Interviewer: The target is a putative HAD superfamily hydrolase from Streptacidiphilus: MAEVGVLWDIDDTLFDYSGAERAAILEHLDALGMLAEFDSPQRAHELWSGDVEAVYERFLAGELGFQEQRRVRVALFLGRIGRTAEDPDAWFAGYLDAFTRHRRVFDDVIPALDALPGYRHGLLSNSSSRYQEDKLTAIGLRDRFSSLVCSDEIGHAKPAPEAFWAGCAALGLPPEQVVYVGDKLTTDARGALAAGLRAVWLDRRGLGGGGEVLRIDTLADLPELLRVIDFGASATVL

The starting design is a 69-residue minibinder: MSEEQERLVARRRAHTERVLARLREASRMTPEEYAEFRAEANREFYELYPDADPDGFLEFYSGLLRRLP

How does it sit?

Designer: The binder's first helix runs past target residues 60 to 63, and its second reaches target Asp152 and Gly155. The following loop lies on target Phe66 and Gln67, and the third helix meets target Tyr56, Phe59 and Leu60. Every structure and effect here is a computer prediction, with no binding measurements behind it.

Interviewer: The first step swaps D51E and E59Q. Binder Asp51 hydrogen-bonds to the backbone of target Phe66 and Gln67, while binder Glu59 pairs with target Arg70. What binding outcome is expected?

Designer: Probably diminished binding, so the start remains the running best. Glu51 keeps Gln67 but lets go of Phe66, and neutral Gln59 loses the salt bridge. Nothing new appears to compensate.

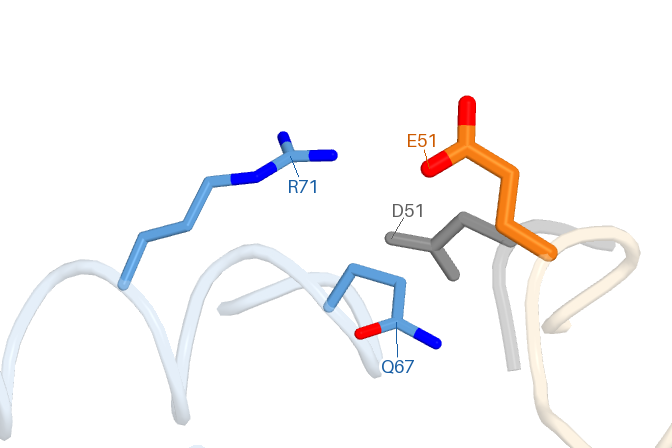
D51E near target Gln67 and Arg71, overlaid on the new pose, with the old side chain gray, the new orange and target residues blue. The close-ups each come from a single predicted structure, whose polar contacts are dashed; the discussion ignores those that don't recur across predictions.

Interviewer: Next come Y34F, R38K and E59Y. Binder Tyr34 rests on target Gly155, Arg38 pairs with target Asp152, and Glu59 with target Arg70. How does predicted binding change?

Designer: It gets a boost, and these swaps carry forward. The pose shifts: Phe34 adds target Glu153, Lys38 bonds to Asp152's backbone, and Tyr59 nestles against target Tyr56, Phe59 and Phe66. Aromatic packing may outweigh the lost salt bridges, though no swap is isolated.

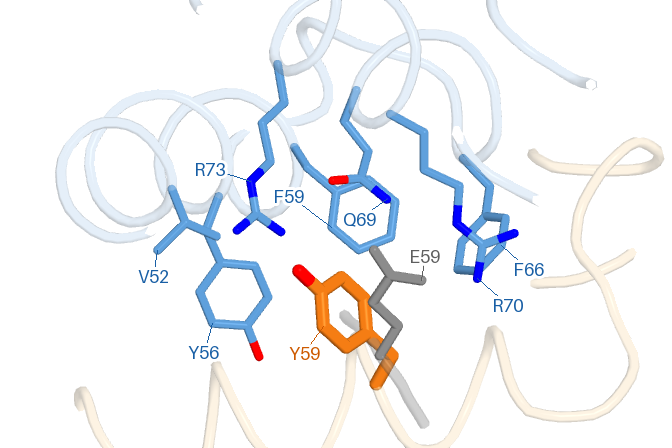
E59Y among target Tyr56, Phe59, Phe66 and Arg70.

Interviewer: Binder Phe60 lies against target Phe59, and Leu65 against target Ser151, Asp152 and Gly155. Do F60V and L65I raise, lower or preserve predicted binding?

Designer: They lower it sharply. Neither replacement holds a contact, the pose moves, and binder Tyr59 loses much of its packing. Valine's shorter reach and isoleucine's branching near the backbone may fit poorly.

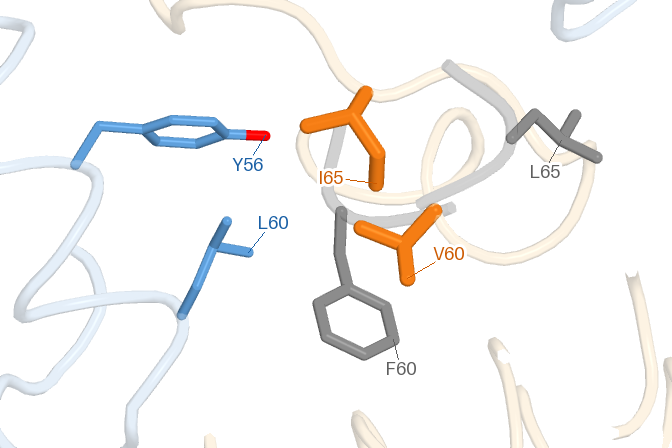
L65I and F60V with target Tyr56 and Leu60, overlaid on the new pose.

Interviewer: Binder Asn42 has no lasting contact, and Leu58 touches target Ser128. Is the N42Q and L58S variant an improvement over the running best?

Designer: Yes, a predicted improvement, and it takes over. Ser58 hydrogen-bonds to Ser128, and binder Arg66 gains a bond to target Asn126's backbone. A small hydroxyl plausibly suits this polar spot, although Gln42, still off the target, could contribute indirectly.

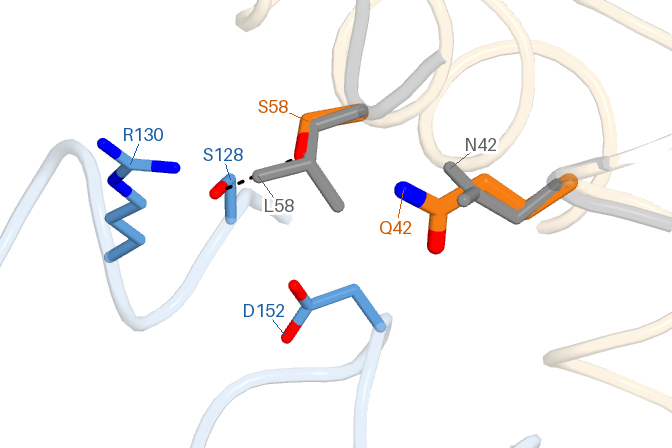
L58S and N42Q with target Ser128, Arg130 and Asp152.

Interviewer: Binder Arg12 leans on target Gly62, and Phe60 on target Phe59 and Leu60. Is binding gained or reduced with R12V and F60M?

Designer: Greatly reduced, by prediction. No reliable placement emerges, so there are no new contacts to read. Losing arginine's reach or phenylalanine's flat ring could be responsible.

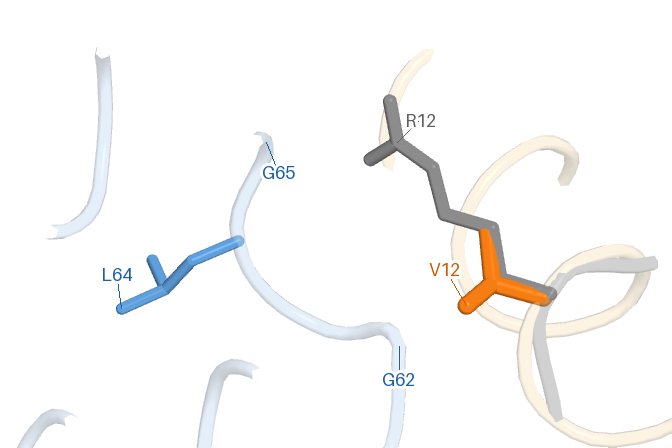
R12V near target Gly62, Leu64 and Gly65, overlaid on the earlier pose.

Interviewer: Binder Tyr61 sits against target Asp152, and Leu68 grazes target Gly155. Do Y61L and L68F strengthen binding?

Designer: Yes, modelled binding strengthens, making this the running best. Leu61 still meets Asp152, while Phe68 finds no stable partner. The contacts don't explain the gain.

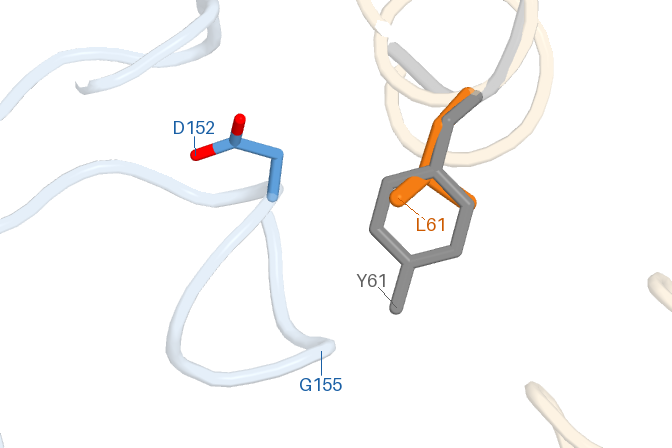
Y61L beside target Asp152 and Gly155.

Interviewer: What is expected from S58Y and L64I? Binder Ser58 bonds to target Ser128, and Leu64 rests on target Leu60.

Designer: Probably much weaker binding. Tyr58 touches Ser128 without the hydrogen bond, Ile64 only brushes Leu60, and binder Arg66 loses its bond to target Asn126. Extra bulk and altered branching may unseat the third helix.

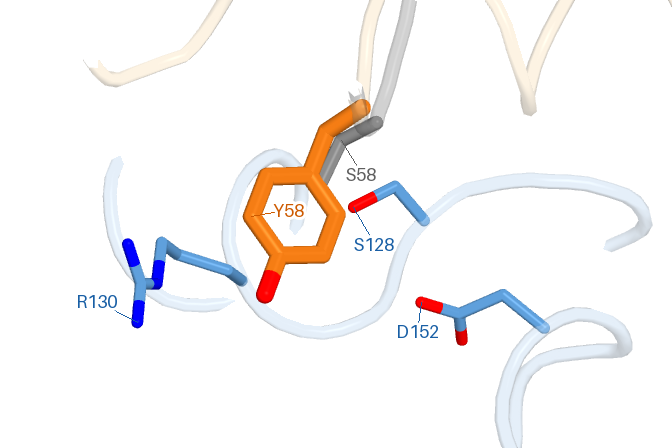
S58Y with target Ser128, Arg130 and Asp152.

Interviewer: How do L64F and R66M change binding? Binder Leu64 covers target Leu60, and Arg66 hydrogen-bonds to target Tyr56 and Asn126's backbone.

Designer: They erode predicted binding. Phe64 keeps Leu60, and Met66 still touches Asn126, but methionine cannot donate arginine's hydrogen bonds. That is a likely cost, though the ring may matter too.

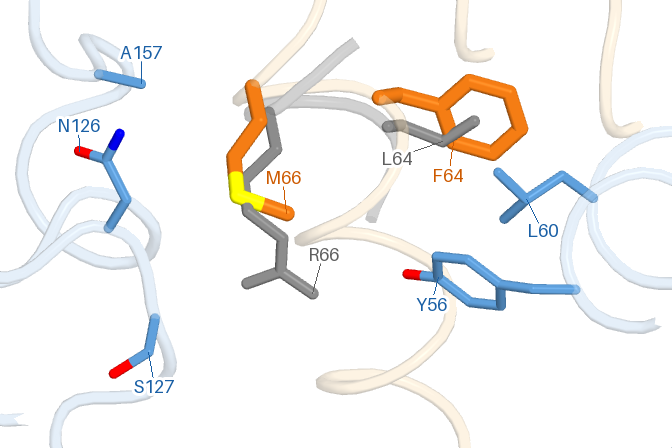
R66M and L64F with target Tyr56, Leu60 and Asn126.

Interviewer: Binder Tyr59 lies among target Tyr56, Phe59 and Phe66, and Leu65 on target Ser151 and Gly155. Do Y59L and L65F raise, lower or preserve binding?

Designer: They lower it steeply in the prediction. Leu59 packs only against Phe66. Phe65 adds target Ala157, yet binder Gly63 and Arg66 lose their hydrogen bonds. Leucine may underfill the aromatic patch, or the larger Phe65 may displace the helix.

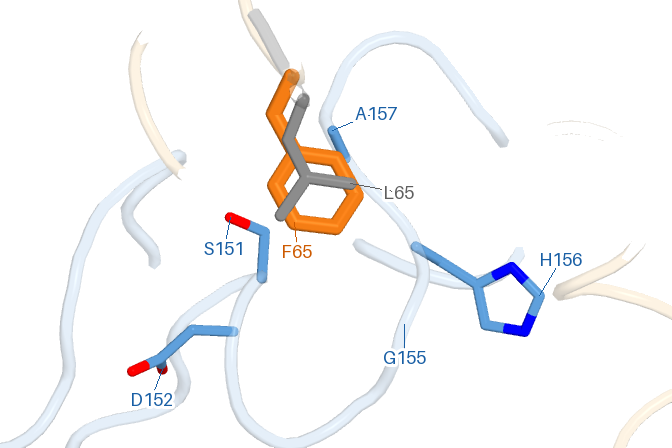
L65F with target Ser151, Gly155 and Ala157.

Interviewer: Binder Ser27 skims target His156, Phe45 meets target Phe59, and Phe60 meets target Phe59 and Leu60. Do S27I, F45T and F60M improve on the running best?

Designer: No, they are a large predicted step backward, with the binder's position left uncertain. Stripping rings from around target Phe59 is a plausible cause. F60M recurs here, but never appears alone.

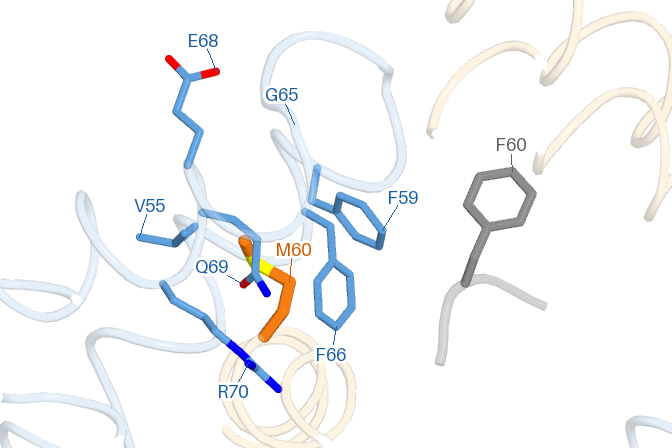
F60M near target Phe59 and Phe66, overlaid on the earlier pose.

Interviewer: Is binding gained or reduced with S27N, Y49F and L64E? Binder Ser27 lightly touches target His156, Tyr49 lies on target Phe59 and Gly65, and Leu64 on target Leu60.

Designer: Predicted binding is heavily reduced, and no trustworthy pose results. A charged glutamate against greasy Leu60 is chemically suspect, but the other swaps cannot be cleared.

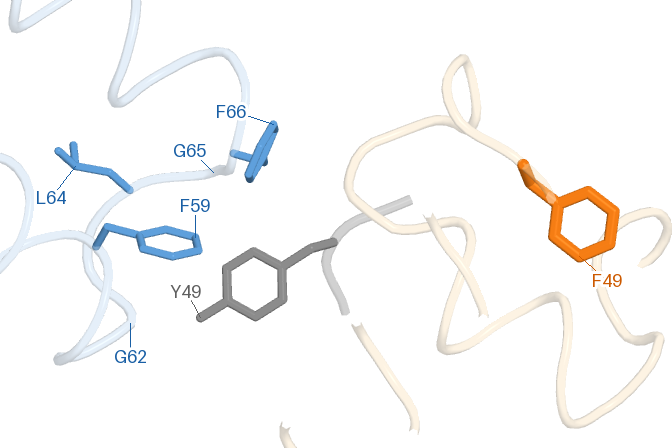
Y49F near target Phe59 and Gly65, overlaid on the earlier pose.

Interviewer: Binder Ser58 bonds to target Ser128, while Ser62 bonds to that residue's backbone and touches target Ser127. Do S58N and S62L strengthen binding?

Designer: No, computed binding gets far weaker. Asn58 keeps its bond, but Leu62 has no hydroxyl to offer, and binder Arg66 lets go of target Tyr56 and Asn126. There may be little room beside this target loop.

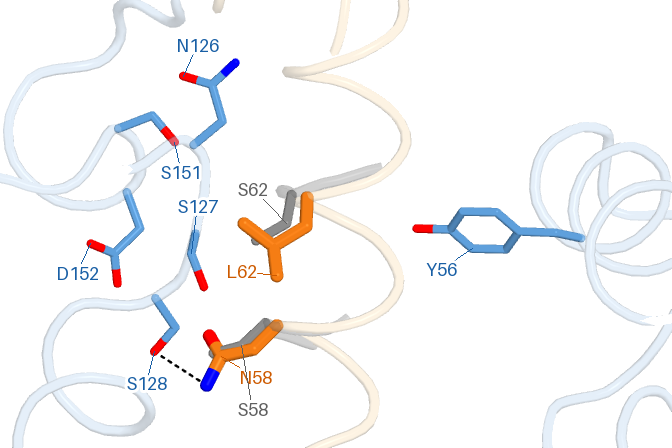
S62L and S58N with target Asn126, Ser127 and Ser128.

Interviewer: Binder Leu65 sits on target Ser151 and Gly155, and Pro69 brushes target Ala157 and Ala160. What is expected of L65R and P69S?

Designer: Probably greatly diminished binding. The binder adopts a different pose, with neither new residue in lasting contact. A long, charged arginine seems a poor substitute for leucine's compact packing.

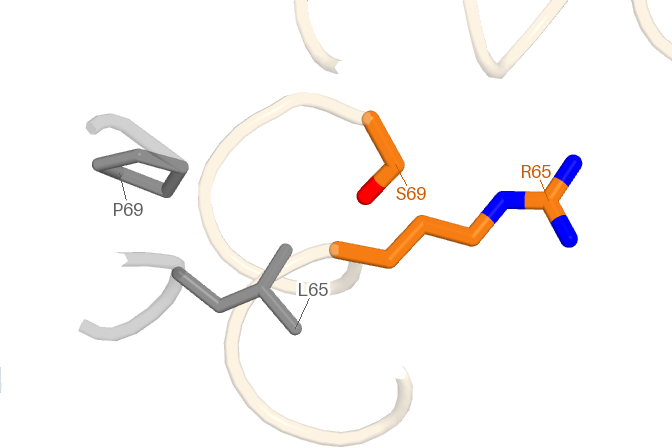
L65R and P69S, overlaid on the new pose, with no target residue close enough to draw.

Interviewer: How do R13W and Y59S change binding? Binder Arg13 skims target residues 61 to 63, and Tyr59 fills the patch of target Tyr56, Phe59 and Phe66.

Designer: They erode predicted binding severely, leaving no dependable arrangement. Serine presumably leaves the aromatic patch uncovered, though bulky Trp13 could also interfere.

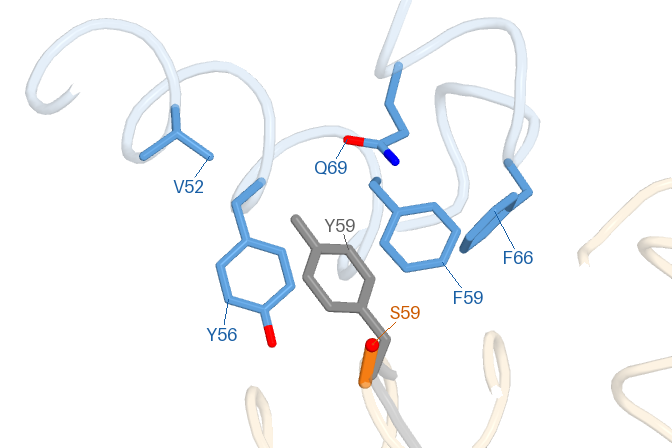
Y59S near target Tyr56, Phe59 and Phe66, overlaid on the earlier pose.

Interviewer: Binder Lys38 now pairs with target Asp152 and Glu153, and Ser62 bonds to target Ser128's backbone. Do K38V and S62Q raise, lower or preserve binding?

Designer: They lower modelled binding drastically. Val38 loses the salt bridges, Gln62 only grazes target Tyr56, Asn126 and Ser127, and the pose slides. The acidic patch probably wants a positive partner, and glutamine, although polar, may be too long at 62.

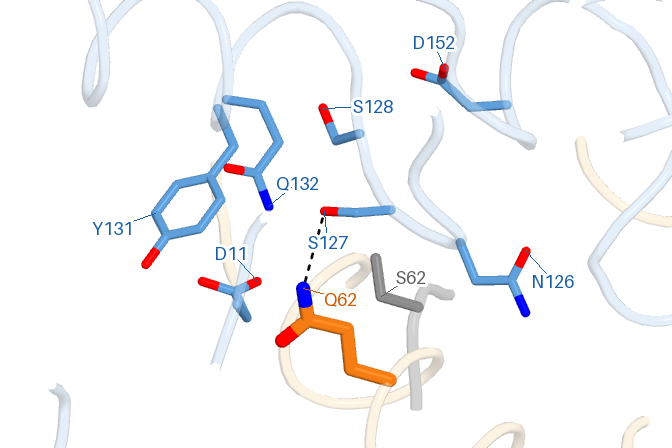
S62Q with target Asn126, Ser127 and Ser128.

Interviewer: Binder Leu23 makes no consistent contact, and Leu65 rests on target Ser151 and Gly155. Do L23H and L65R improve on the running best?

Designer: No, the prediction is a major setback. His23 stays off the target, Arg65 moves to target Ala157, and binder Arg66 loses its hold on target Tyr56 and Asn126. Arginine faring poorly with different companions suggests position 65 prefers leucine.

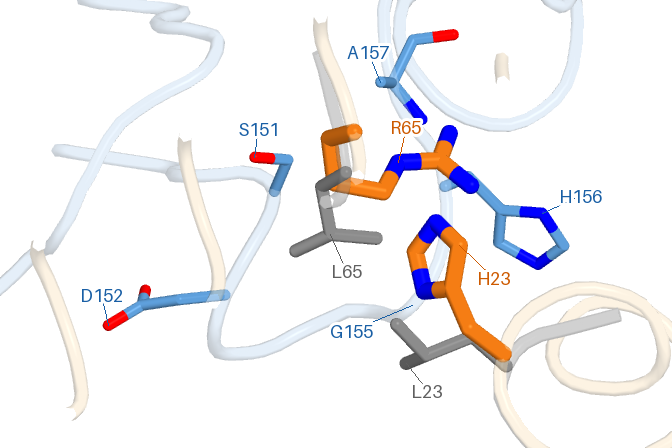
L65R and L23H with target Ser151, Gly155 and Ala157.

Interviewer: Binder Phe45 touches target Phe59, and Asp51 bonds to the backbone of target Phe66 and Gln67. Is binding gained or reduced with F45M and D51A?

Designer: Sharply reduced in the prediction, with no convincing placement. Methionine lacks the ring and alanine lacks the hydrogen-bonding carboxylate, so either could loosen this edge.

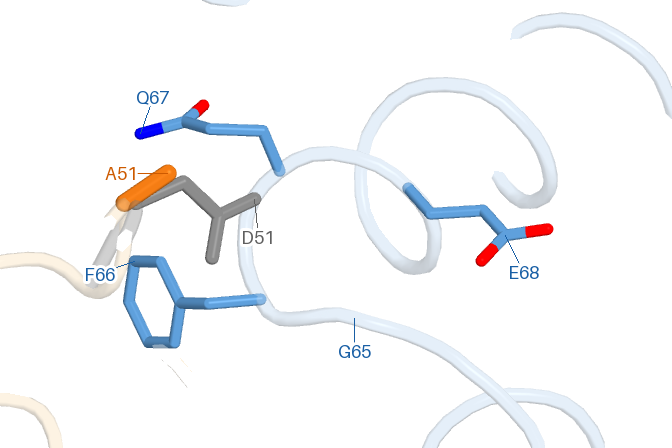
D51A near target Phe66 and Gln67, overlaid on the earlier pose.

Interviewer: Neither binder Gln5 nor Phe68 keeps a target contact. Do Q5R and F68L strengthen binding?

Designer: Yes, predicted binding strengthens, and the swaps are kept. Arg5 forms a salt bridge with target Glu68 and bonds to target Glu63's backbone, while the restored Leu68 has no firm contact. The new charge pairing is the likelier explanation, though it isn't isolated.

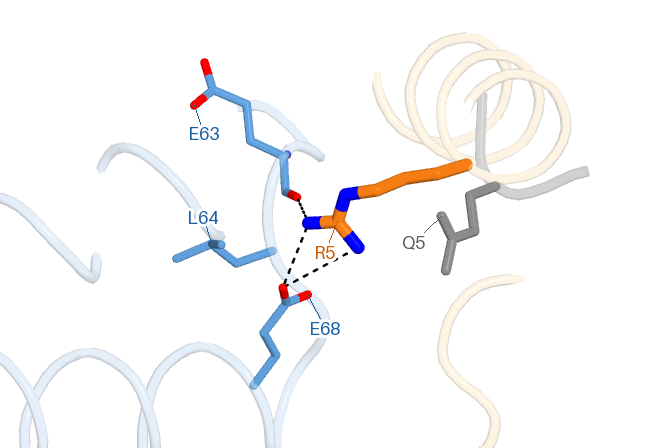
Q5R with target Glu63, Leu64 and Glu68.

Interviewer: Which design is best overall?

Designer: That last one, predicted to bind far better than the start, with a confidently modelled interface. It carries Q5R, Y34F, R38K, N42Q, L58S, E59Y and Y61L: MSEERERLVARRRAHTERVLARLREASRMTPEEFAEFKAEAQREFYELYPDADPDGFSYFLSGLLRRLP

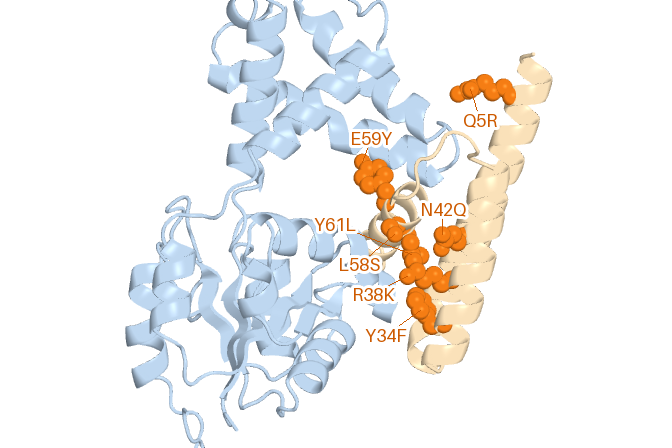
The whole final complex, target pale blue and binder pale orange, with side chains that differ from the start as orange spheres.

Interviewer: What does this target want from a binder?

Designer: Every step combines swaps, so individual preferences are inferences. The predictions favor covering target Tyr56, Phe59, Leu60 and Phe66 with aromatic rings at binder positions 45, 49, 59 and 60, plus leucine at 64. Near the target's 151 to 155 stretch, they favor binder Phe34, Leu61 and Leu65.

Around that packing, they favor matched polar groups. Binder Arg5 answers target Glu68, Lys38 faces target Asp152, Asp51 holds the backbone of target Phe66 and Gln67, and Arg66 links target Tyr56 and Asn126. Small serines suit binder positions 58 and 62, beside target Ser128.

They weigh against removing those rings, enlarging those serines, giving up the polar anchors, or replacing binder Leu64 and Leu65 with charged, bulkier or differently branched side chains.